Researcher: The binder covers a hydrophobic patch and the neighbouring strand edges of a BTB-domain-containing protein from Gigasporaceae.

The target is: MCDDVLWHFLMPDTHPSQFLPRLKTIDSKLITLKHASLIATWIDRKEGKPYKHTDIPYDFSLLMRGSRDGYTQQTLHQRCGGQAKTIMLMKIKSTEEIFGMYISNIWSNTTSTRSHDSFMFSFGEGRDTKDPVLSRVRAAGYDLALSRGQERGMDELEMFKITPKTVFML

The starting minibinder is: MKKKRKAIVFNLSKMSDEEIDELLPGMSDKEKELTKKFARLAKSRGFNLHLIDIQGYDDVIVELN

Predicted starting complex, target first:
């Protein structure tokens, strides 16, 4: 139940759910549910208002956190290899800027593709989501991909798997 | 028998900022700045950012460098 006060501050006047779910957090040291709501909005290309954090239609499952799992390429391969629909997050310590990429394709050095939904983004400093920058690149006939490079002992990095939420109630 | 074409791949993490700007993928100035910052930040954390030119083909082979 942590961050209930912050949740209410970010989404005032939210109507209580009839089922009152108590699980509303994201296992991240870099982003909040406010960020996750906007990311989900971008994944779905939602028109109008962003998702409320009670309405995020995806689970963000932590695959890797650098401070927990280490920064080696073997760790990255073991935890992220073969995964599709992932989010990579980075934070710049000095400015608190948060950068990320949604990676729709499977992590592979070679792949076959007909379309891509990957995008890059920045939230700027701290918890502020008022002026994000989003680049899909797709409109120019290009796409984006990441590959493994040399090992670095670095600032925090997180990788998440993005999956649609299961509707247990029907 | 079907033959797939190879996409043209640019490793942005190995390119200068000027070289990235000259690719002119139809990005705004903000998008170009984001792309260049992301390429450098990702490289410092052990990743290379690639730009993939699919050249309008329906299905391509992508080989990252």
């Amino acid at each position: 139940m942590c961050d209930d006060v912050l949740w209410h501050f970010l989404m005032p006047d939210t109507h209580p759910s009839q089922f009152l779910p108590r699980l509303k957090t994201i296992d991240s040291k870099l982003i909040t549910l406010k960020h996750a709501s906007l990311i989900a909005t971008w994944i779905d290309r939602k028109e109008g208002k962003p998702y409320k954090h009670t309405d995020i239609p995806y689970d963000f499952s932590l695959l890797m956190r650098g401070s927990r799992d280490g920064y080696t390429q073997q760790t990255l391969h073991q935890r992220c290899g073969g995964q599709a629909k992932t989010i990579m997050l980075m934070k710049i310590k000095s400015t608190e800027e948060i950068f990320g990429m949604y990676i729709s394709n499977i992590w592979s050095n070679t792949t076959s593709t007909r379309s891509h939904d990957s995008f890059m983004f920045s939230f700027g400093e701290g918890r502020d989501t008022k002026d994000p920058v989003l680049s899909r690149v797709r409109a120019a006939g290009y796409d984006l991909a990441l590959s493994r490079g040399q090992e670095r002992g670095m600032d925090e990095l997180e990788m998440f798997k993005i999956t649609p939420k299961t509707v247990f109630m029907l | 028998m079907k033959k797939k074409r190879k996409a043209i791949v640019f490793n942005l993490s190995k390119m200068s900022d000027e070289e990235i700007d000259e690719l002119l993928p139809g990005m705004s100035d903000k998008e170009k700045e984001l792309t260049k910052k992301f390429a450098r930040l990702a490289k410092s954390r052990g990743f290379n950012l690639h730009l993939i030119d699919i050249q309008g083909y329906d299905d391509v082979i992508v080989e990252l460098n």

Modeller: All structures and binding outcomes here are computed, not measured. Each round edits the best design so far, which we call the reference.

Researcher: The first round is E31K/F38E, in the binder's second helix. E31 hydrogen-bonds to target S135, and F38 rests against target M90, F99, G100, M101 and M120. Is the variant predicted to bind more strongly?

Modeller: No, it is predicted to bind far more weakly, and no reliable bound arrangement emerges. Burying a charge in that hydrophobic patch is probably costly, though E31K may contribute too.

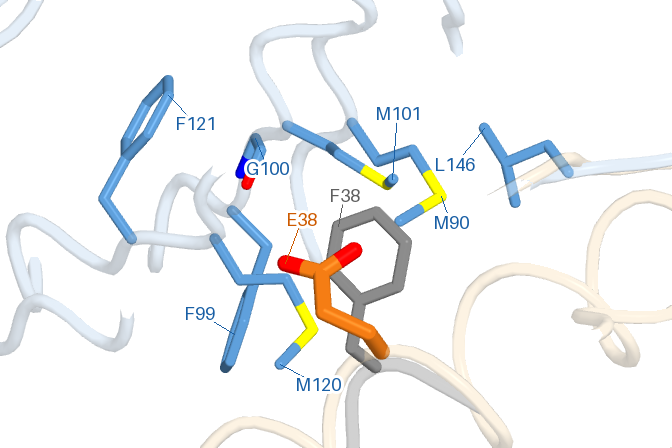
F38E overlaid on the earlier pose near target M90, F99 and M120, with the old side chain gray, the new one orange and target residues blue. Each close-up shows one of several predicted models, with close polar atoms joined by dashes; the description keeps to bonds found in a majority of the models.

Researcher: Next is I54T, at a binder loop residue touching target G141. Is it correct to say this outperforms the reference?

Modeller: Correct, it does in the prediction, and becomes the reference. T54 still touches target G141 and adds two hydrogen bonds to its backbone, one from the main chain and one from the hydroxyl. A smaller side chain may let the backbones meet.

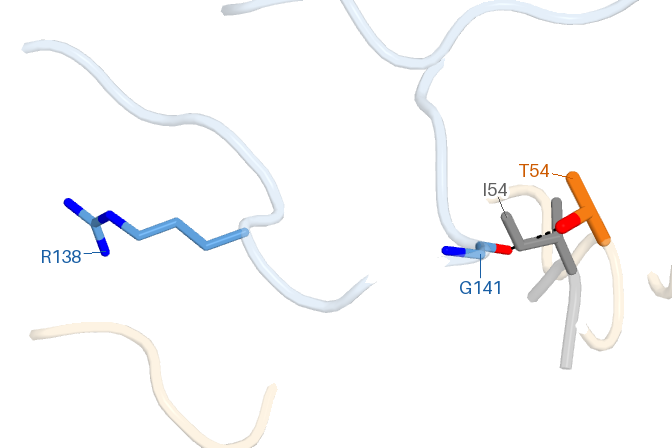
I54T beside target R138 and G141.

Researcher: Binder S44, in the second helix, only grazes target R152 and G153. Is S44R likely to be harmful?

Modeller: Yes, predicted binding weakens, so serine stays. The arginine merely brushes target R152, possibly bringing like charges together without a compensating contact.

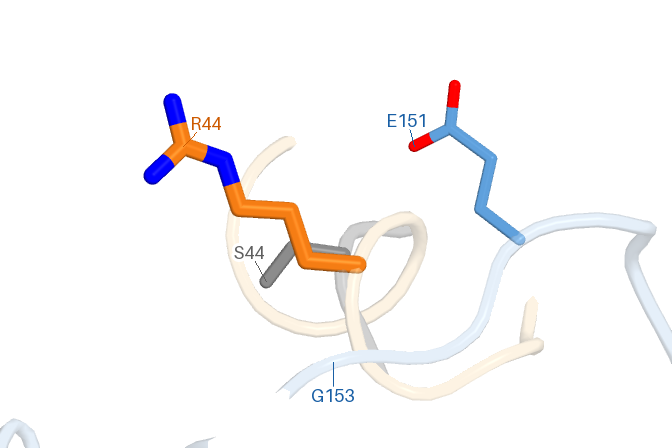
S44R near target E151 and G153.

Researcher: Now D58V/D59N/V60T/N65D, in and around the binder's third strand. The first three residues lightly touch the target's T111 to R114 stretch, and N65 skims target S147. Does this variant bind more tightly?

Modeller: No, far less tightly in the model. None of the replacements holds a lasting contact, and binder K37 loses a salt bridge to target E97. Such faint original contacts hardly explain so large a drop; the binder may sit differently.

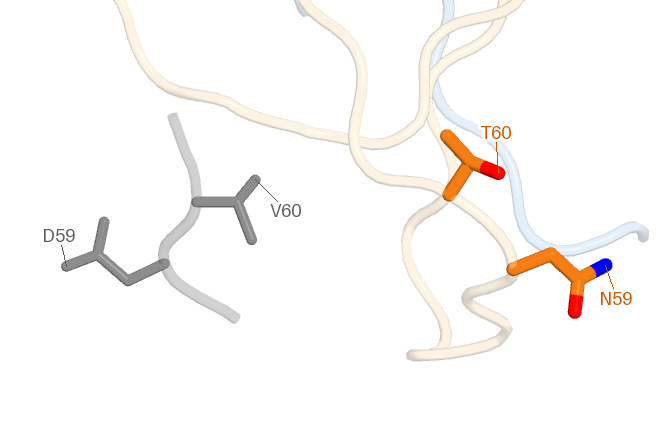
V60T and D59N, with the old binder overlaid on the new pose.

Researcher: Take F38L/F47L. Binder F38 lies against target M88, M90, F99, G100, M101 and M120; F47, on the second strand, meets target L76, M88, W107, R148 and L157. Would I regret ordering it?

Modeller: No, predicted binding improves, and both edits carry forward. L38 keeps target F99, G100, M101 and M120, while L47 touches L76 and L146. Both leucines reach less surface, but binder L23 and L24 now engage target Y142, and binder M27 reaches target A140. The binder may settle better overall, though neither edit can be credited alone.

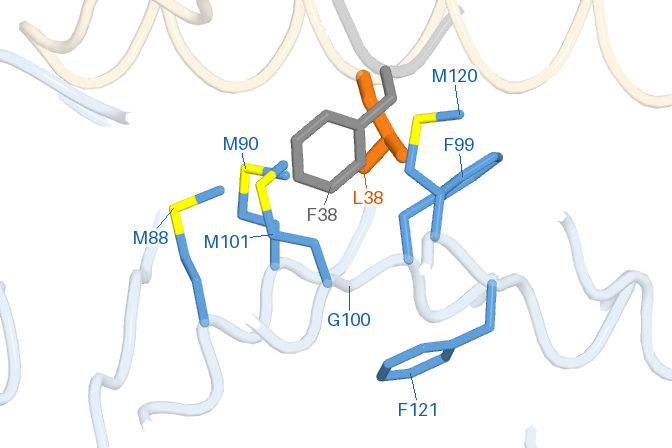
F38L among target M88, M90, F99, M101 and M120.

Researcher: K6R changes a binder loop residue with no lasting target contact. Tell me plainly whether it helps or harms.

Modeller: Neither, really, by prediction, so the reference stands. Arginine finds no stable partner either, as seems reasonable for a swap that preserves charge away from the interface.

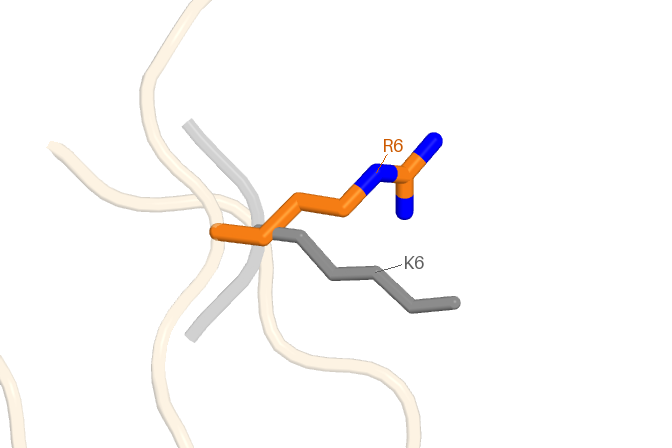
K6R on the binder, with no target residue close enough to show.

Researcher: In D58L/V62N, binder D58 starts with a backbone hydrogen bond to target R114, and binder V62 leans on that same arginine. Is stronger binding predicted?

Modeller: No, the prediction is much weaker binding, with no dependable placement of the binder. The edits may disturb the third strand and its preceding loop, since asparagine suits strands less than valine does, but their effects can't be separated.

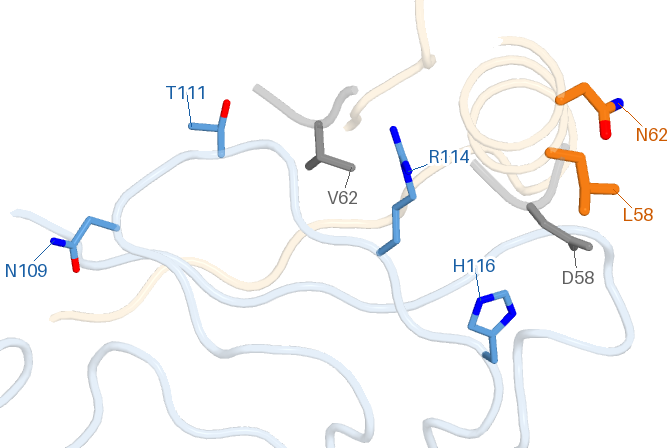
D58L and V62N near target N109, T111, R114 and H116.

Researcher: Next is I8P/P25S/K43E/L47F. Binder I8, P25 and K43 have no consistent target partners, while L47 touches target L76 and L146. Is it fair to say this outperforms the reference?

Modeller: Yes, it is predicted to, and becomes the new reference. E43 forms a salt bridge with target R152, and the restored F47 nestles against target L76, M88, W107 and L157. P8 and S25 stay unengaged. Charge pairing and fuller aromatic packing are both plausible contributors, though neither is isolated.

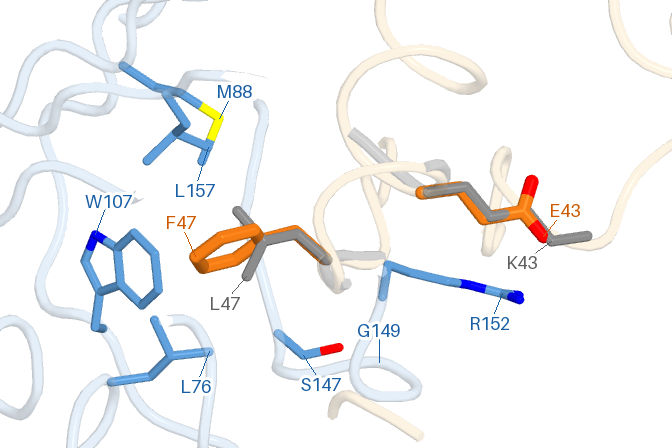
L47F and K43E with target L76, M88, W107, R152 and L157.

Researcher: Consider K37I/R45M/I52N/Y57Q. Binder K37 touches target F99. R45 lies along target Y71, M90, D155 and L157 and hydrogen-bonds to the K91 and E156 backbones. The backbones of binder I52 and Y57 bond to target D143 and H116, respectively. Is this likely to hurt?

Modeller: Yes, the predicted harm is large. M45 touches target M90, M154 and L157 but cannot supply arginine's hydrogen bonds. I37 keeps its contact, N52 keeps only its backbone bond, and Q57 disengages. Losing the polar anchor at 45 is one possible cause among several.

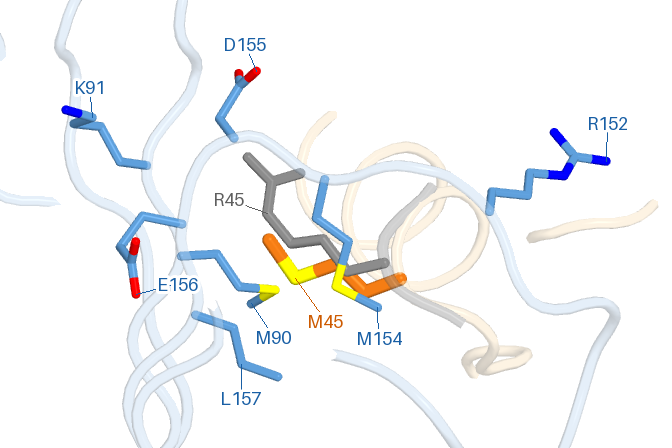
R45M near target M90, K91, M154, E156 and L157.

Researcher: Binder N48, in the second strand, pairs backbone to backbone with target S147. Does N48V bind more tightly?

Modeller: No, about as tightly in the model, so N48 stays. Valine preserves the pairing, which suggests the main chain does the work here. The salt bridge from binder E43 to target R152 disappears without evident cost.

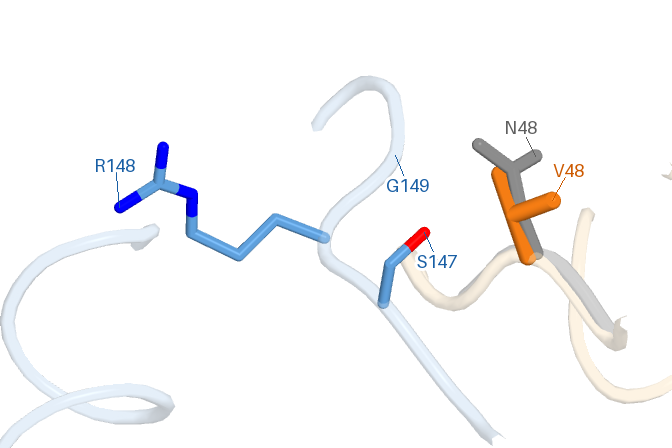
N48V alongside target S147, R148 and G149.

Researcher: R45L/L51H replaces the binder arginine bonded to the target's K91 and E156 backbones, and a second-strand leucine resting on target Y142. Is that an order I'd regret?

Modeller: Probably; predicted binding gets much worse. L45 retains only target Y71 and M90. H51 still touches target Y142, but binder L23 and L24 let go of it. Lost hydrogen bonds at 45, a looser fit around that tyrosine, or both could be responsible.

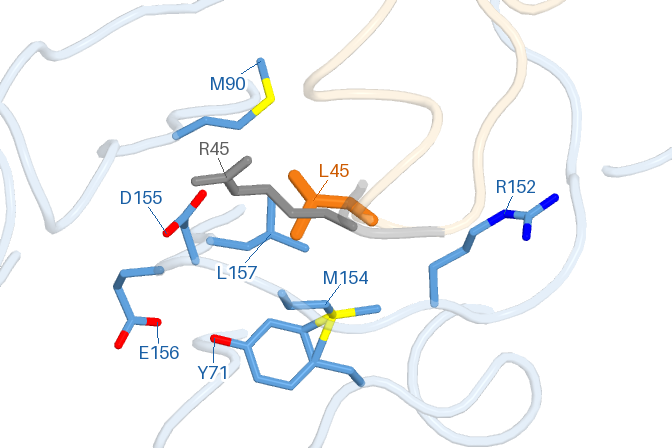
R45L near target Y71, M90, D155 and L157.

Researcher: Now L34F/L41Y/F47T/Q55S. Binder L34 contacts target F99, M120 and F121; L41 contacts target M90, I92 and F99; F47 occupies the site by target W107; and Q55 grazes target G141. Plainly, does it help or harm?

Modeller: It harms predicted binding severely, leaving no trustworthy complex. Aromatic rings may crowd the leucine sites while threonine underfills the phenylalanine's place, but no single edit can be blamed.

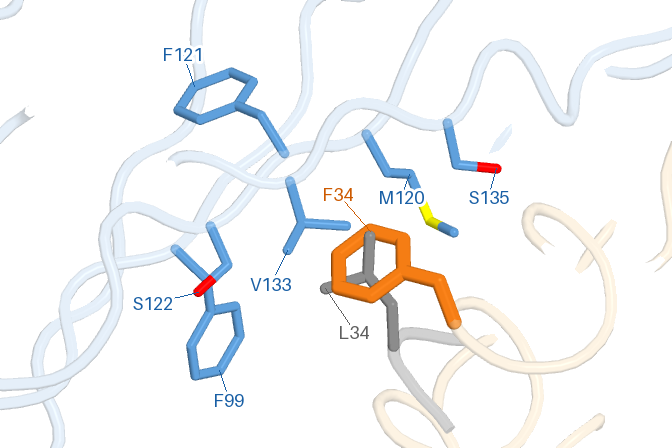
L34F beside target F99, M120, F121 and V133.

Researcher: Binder T54 touches target H116 and bonds to the G141 backbone through both main chain and hydroxyl. Is T54V predicted to bind more strongly?

Modeller: No, the prediction is comparable, and threonine stays. Valine keeps the main-chain bond and touches target Y142. The hydroxyl therefore looks dispensable, and threonine's earlier advantage over isoleucine may reflect size.

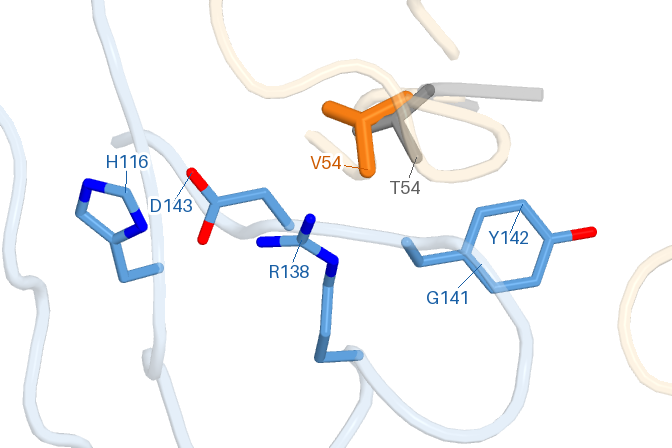
T54V near target H116, G141 and Y142.

Researcher: Next is E43F/G46R/N48Q/V60D. Binder E43 pairs with target R152, while G46, N48 and V60 make backbone bonds to target G149, S147 and T113, respectively. Can I say this outperforms the reference?

Modeller: No, it is predicted to underperform by a wide margin. F43 loses the salt bridge and D60 the strand pairing. R46 and Q48 keep their backbone bonds and even add contacts, R46 with target Y71, Q73 and L76, and Q48 with target R148. Aspartate's poor fit to strands may matter, though the edits are confounded.

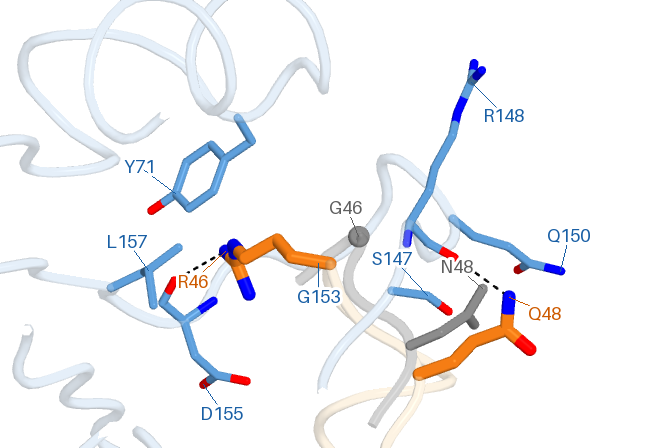
G46R and N48Q near target Y71, S147 and R148.

Researcher: R45K alone keeps the charge of the binder arginine that bonds to the target's K91 and E156 backbones. Does it bind more tightly?

Modeller: No, less tightly by prediction. Lysine covers much the same surface but bonds to the target's D155 backbone instead. Charge alone seems insufficient: arginine's broad guanidinium group can probably bridge backbone sites that a single amine cannot.

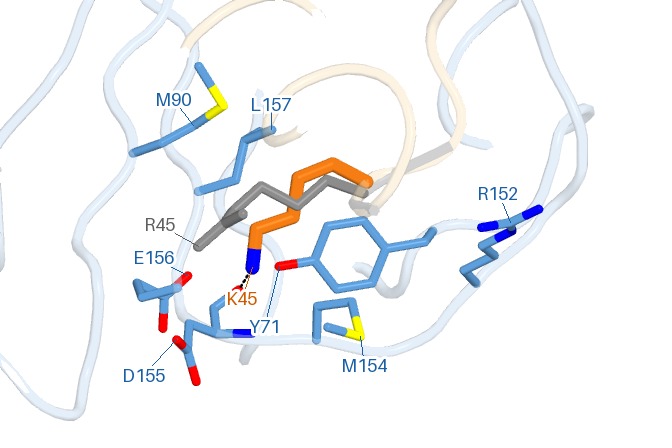
R45K among target Y71, M90, D155, E156 and L157.

Researcher: Then M27S/R45Q/V62F/L64A. Binder M27 touches target A140 and Y142, and R45 holds the same backbone sites. V62 pairs with target T111, and L64 pairs with target N109 while touching A145. Would I regret ordering this?

Modeller: Probably; expected binding falls sharply. S27 disengages, and Q45 touches target M90 and M154 without hydrogen bonds. F62 and A64 lose their backbone pairing, merely contacting target A145 and S147, respectively. Several attachments seem to weaken together.

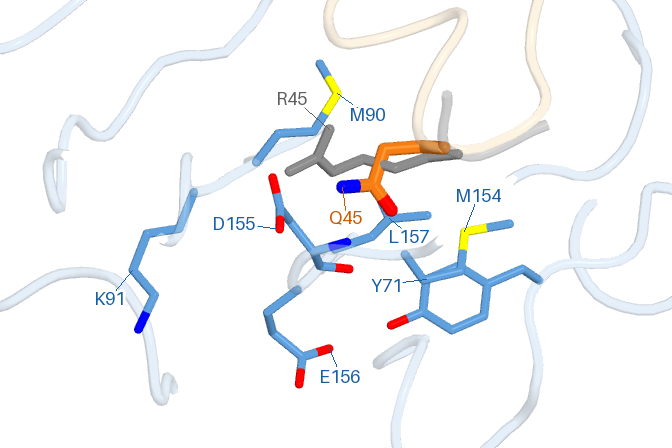
R45Q near target M90, K91, M154 and E156.

Researcher: Which design comes out best overall?

Modeller: The one carrying I8P/P25S/F38L/K43E/I54T. Its predicted binding is far better than the starting design's, and its interface is modelled with confidence.

Its sequence is: MKKKRKAPVFNLSKMSDEEIDELLSGMSDKEKELTKKLARLAESRGFNLHLIDTQGYDDVIVELN

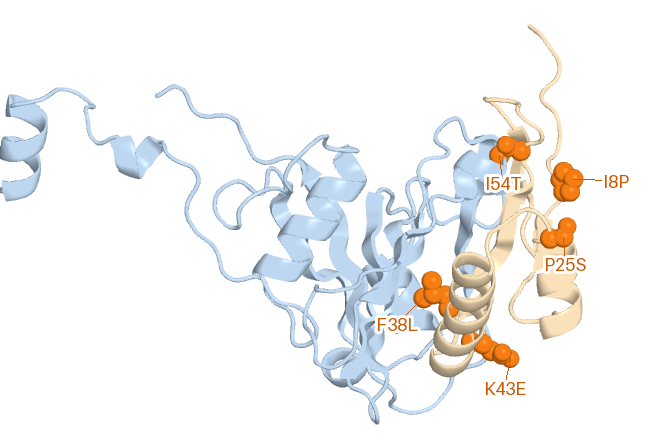
The final complex, with the target pale blue, the binder pale orange and side chains that differ from the start as orange spheres.

Researcher: What does this target want from a binder?

Modeller: The predictions favor leucines at binder positions 34, 38 and 41 over the target's patch around M90, F99 and M120, with phenylalanine at 47 beside target W107, although those choices rest on combined edits. The clearest side-chain preference is arginine at 45, which even lysine fails to match.

They also favor backbone pairing, from binder 46, 48, 50, 52 and 54 to the target's G141 to G149 stretch, and from binder 60, 62 and 64 to target T113, T111 and N109. Position 54 suits a small branched residue, threonine or valine, and 48 accepts asparagine or valine. The best design also gathers binder L23, L24, M27 and L51 around target Y142, while its E43 salt bridge looks optional.

The predictions argue against replacing R45 or putting arginine at 44. Less directly, they discourage charge or extra bulk over the hydrophobic patch, and edits that loosen the binder's third strand.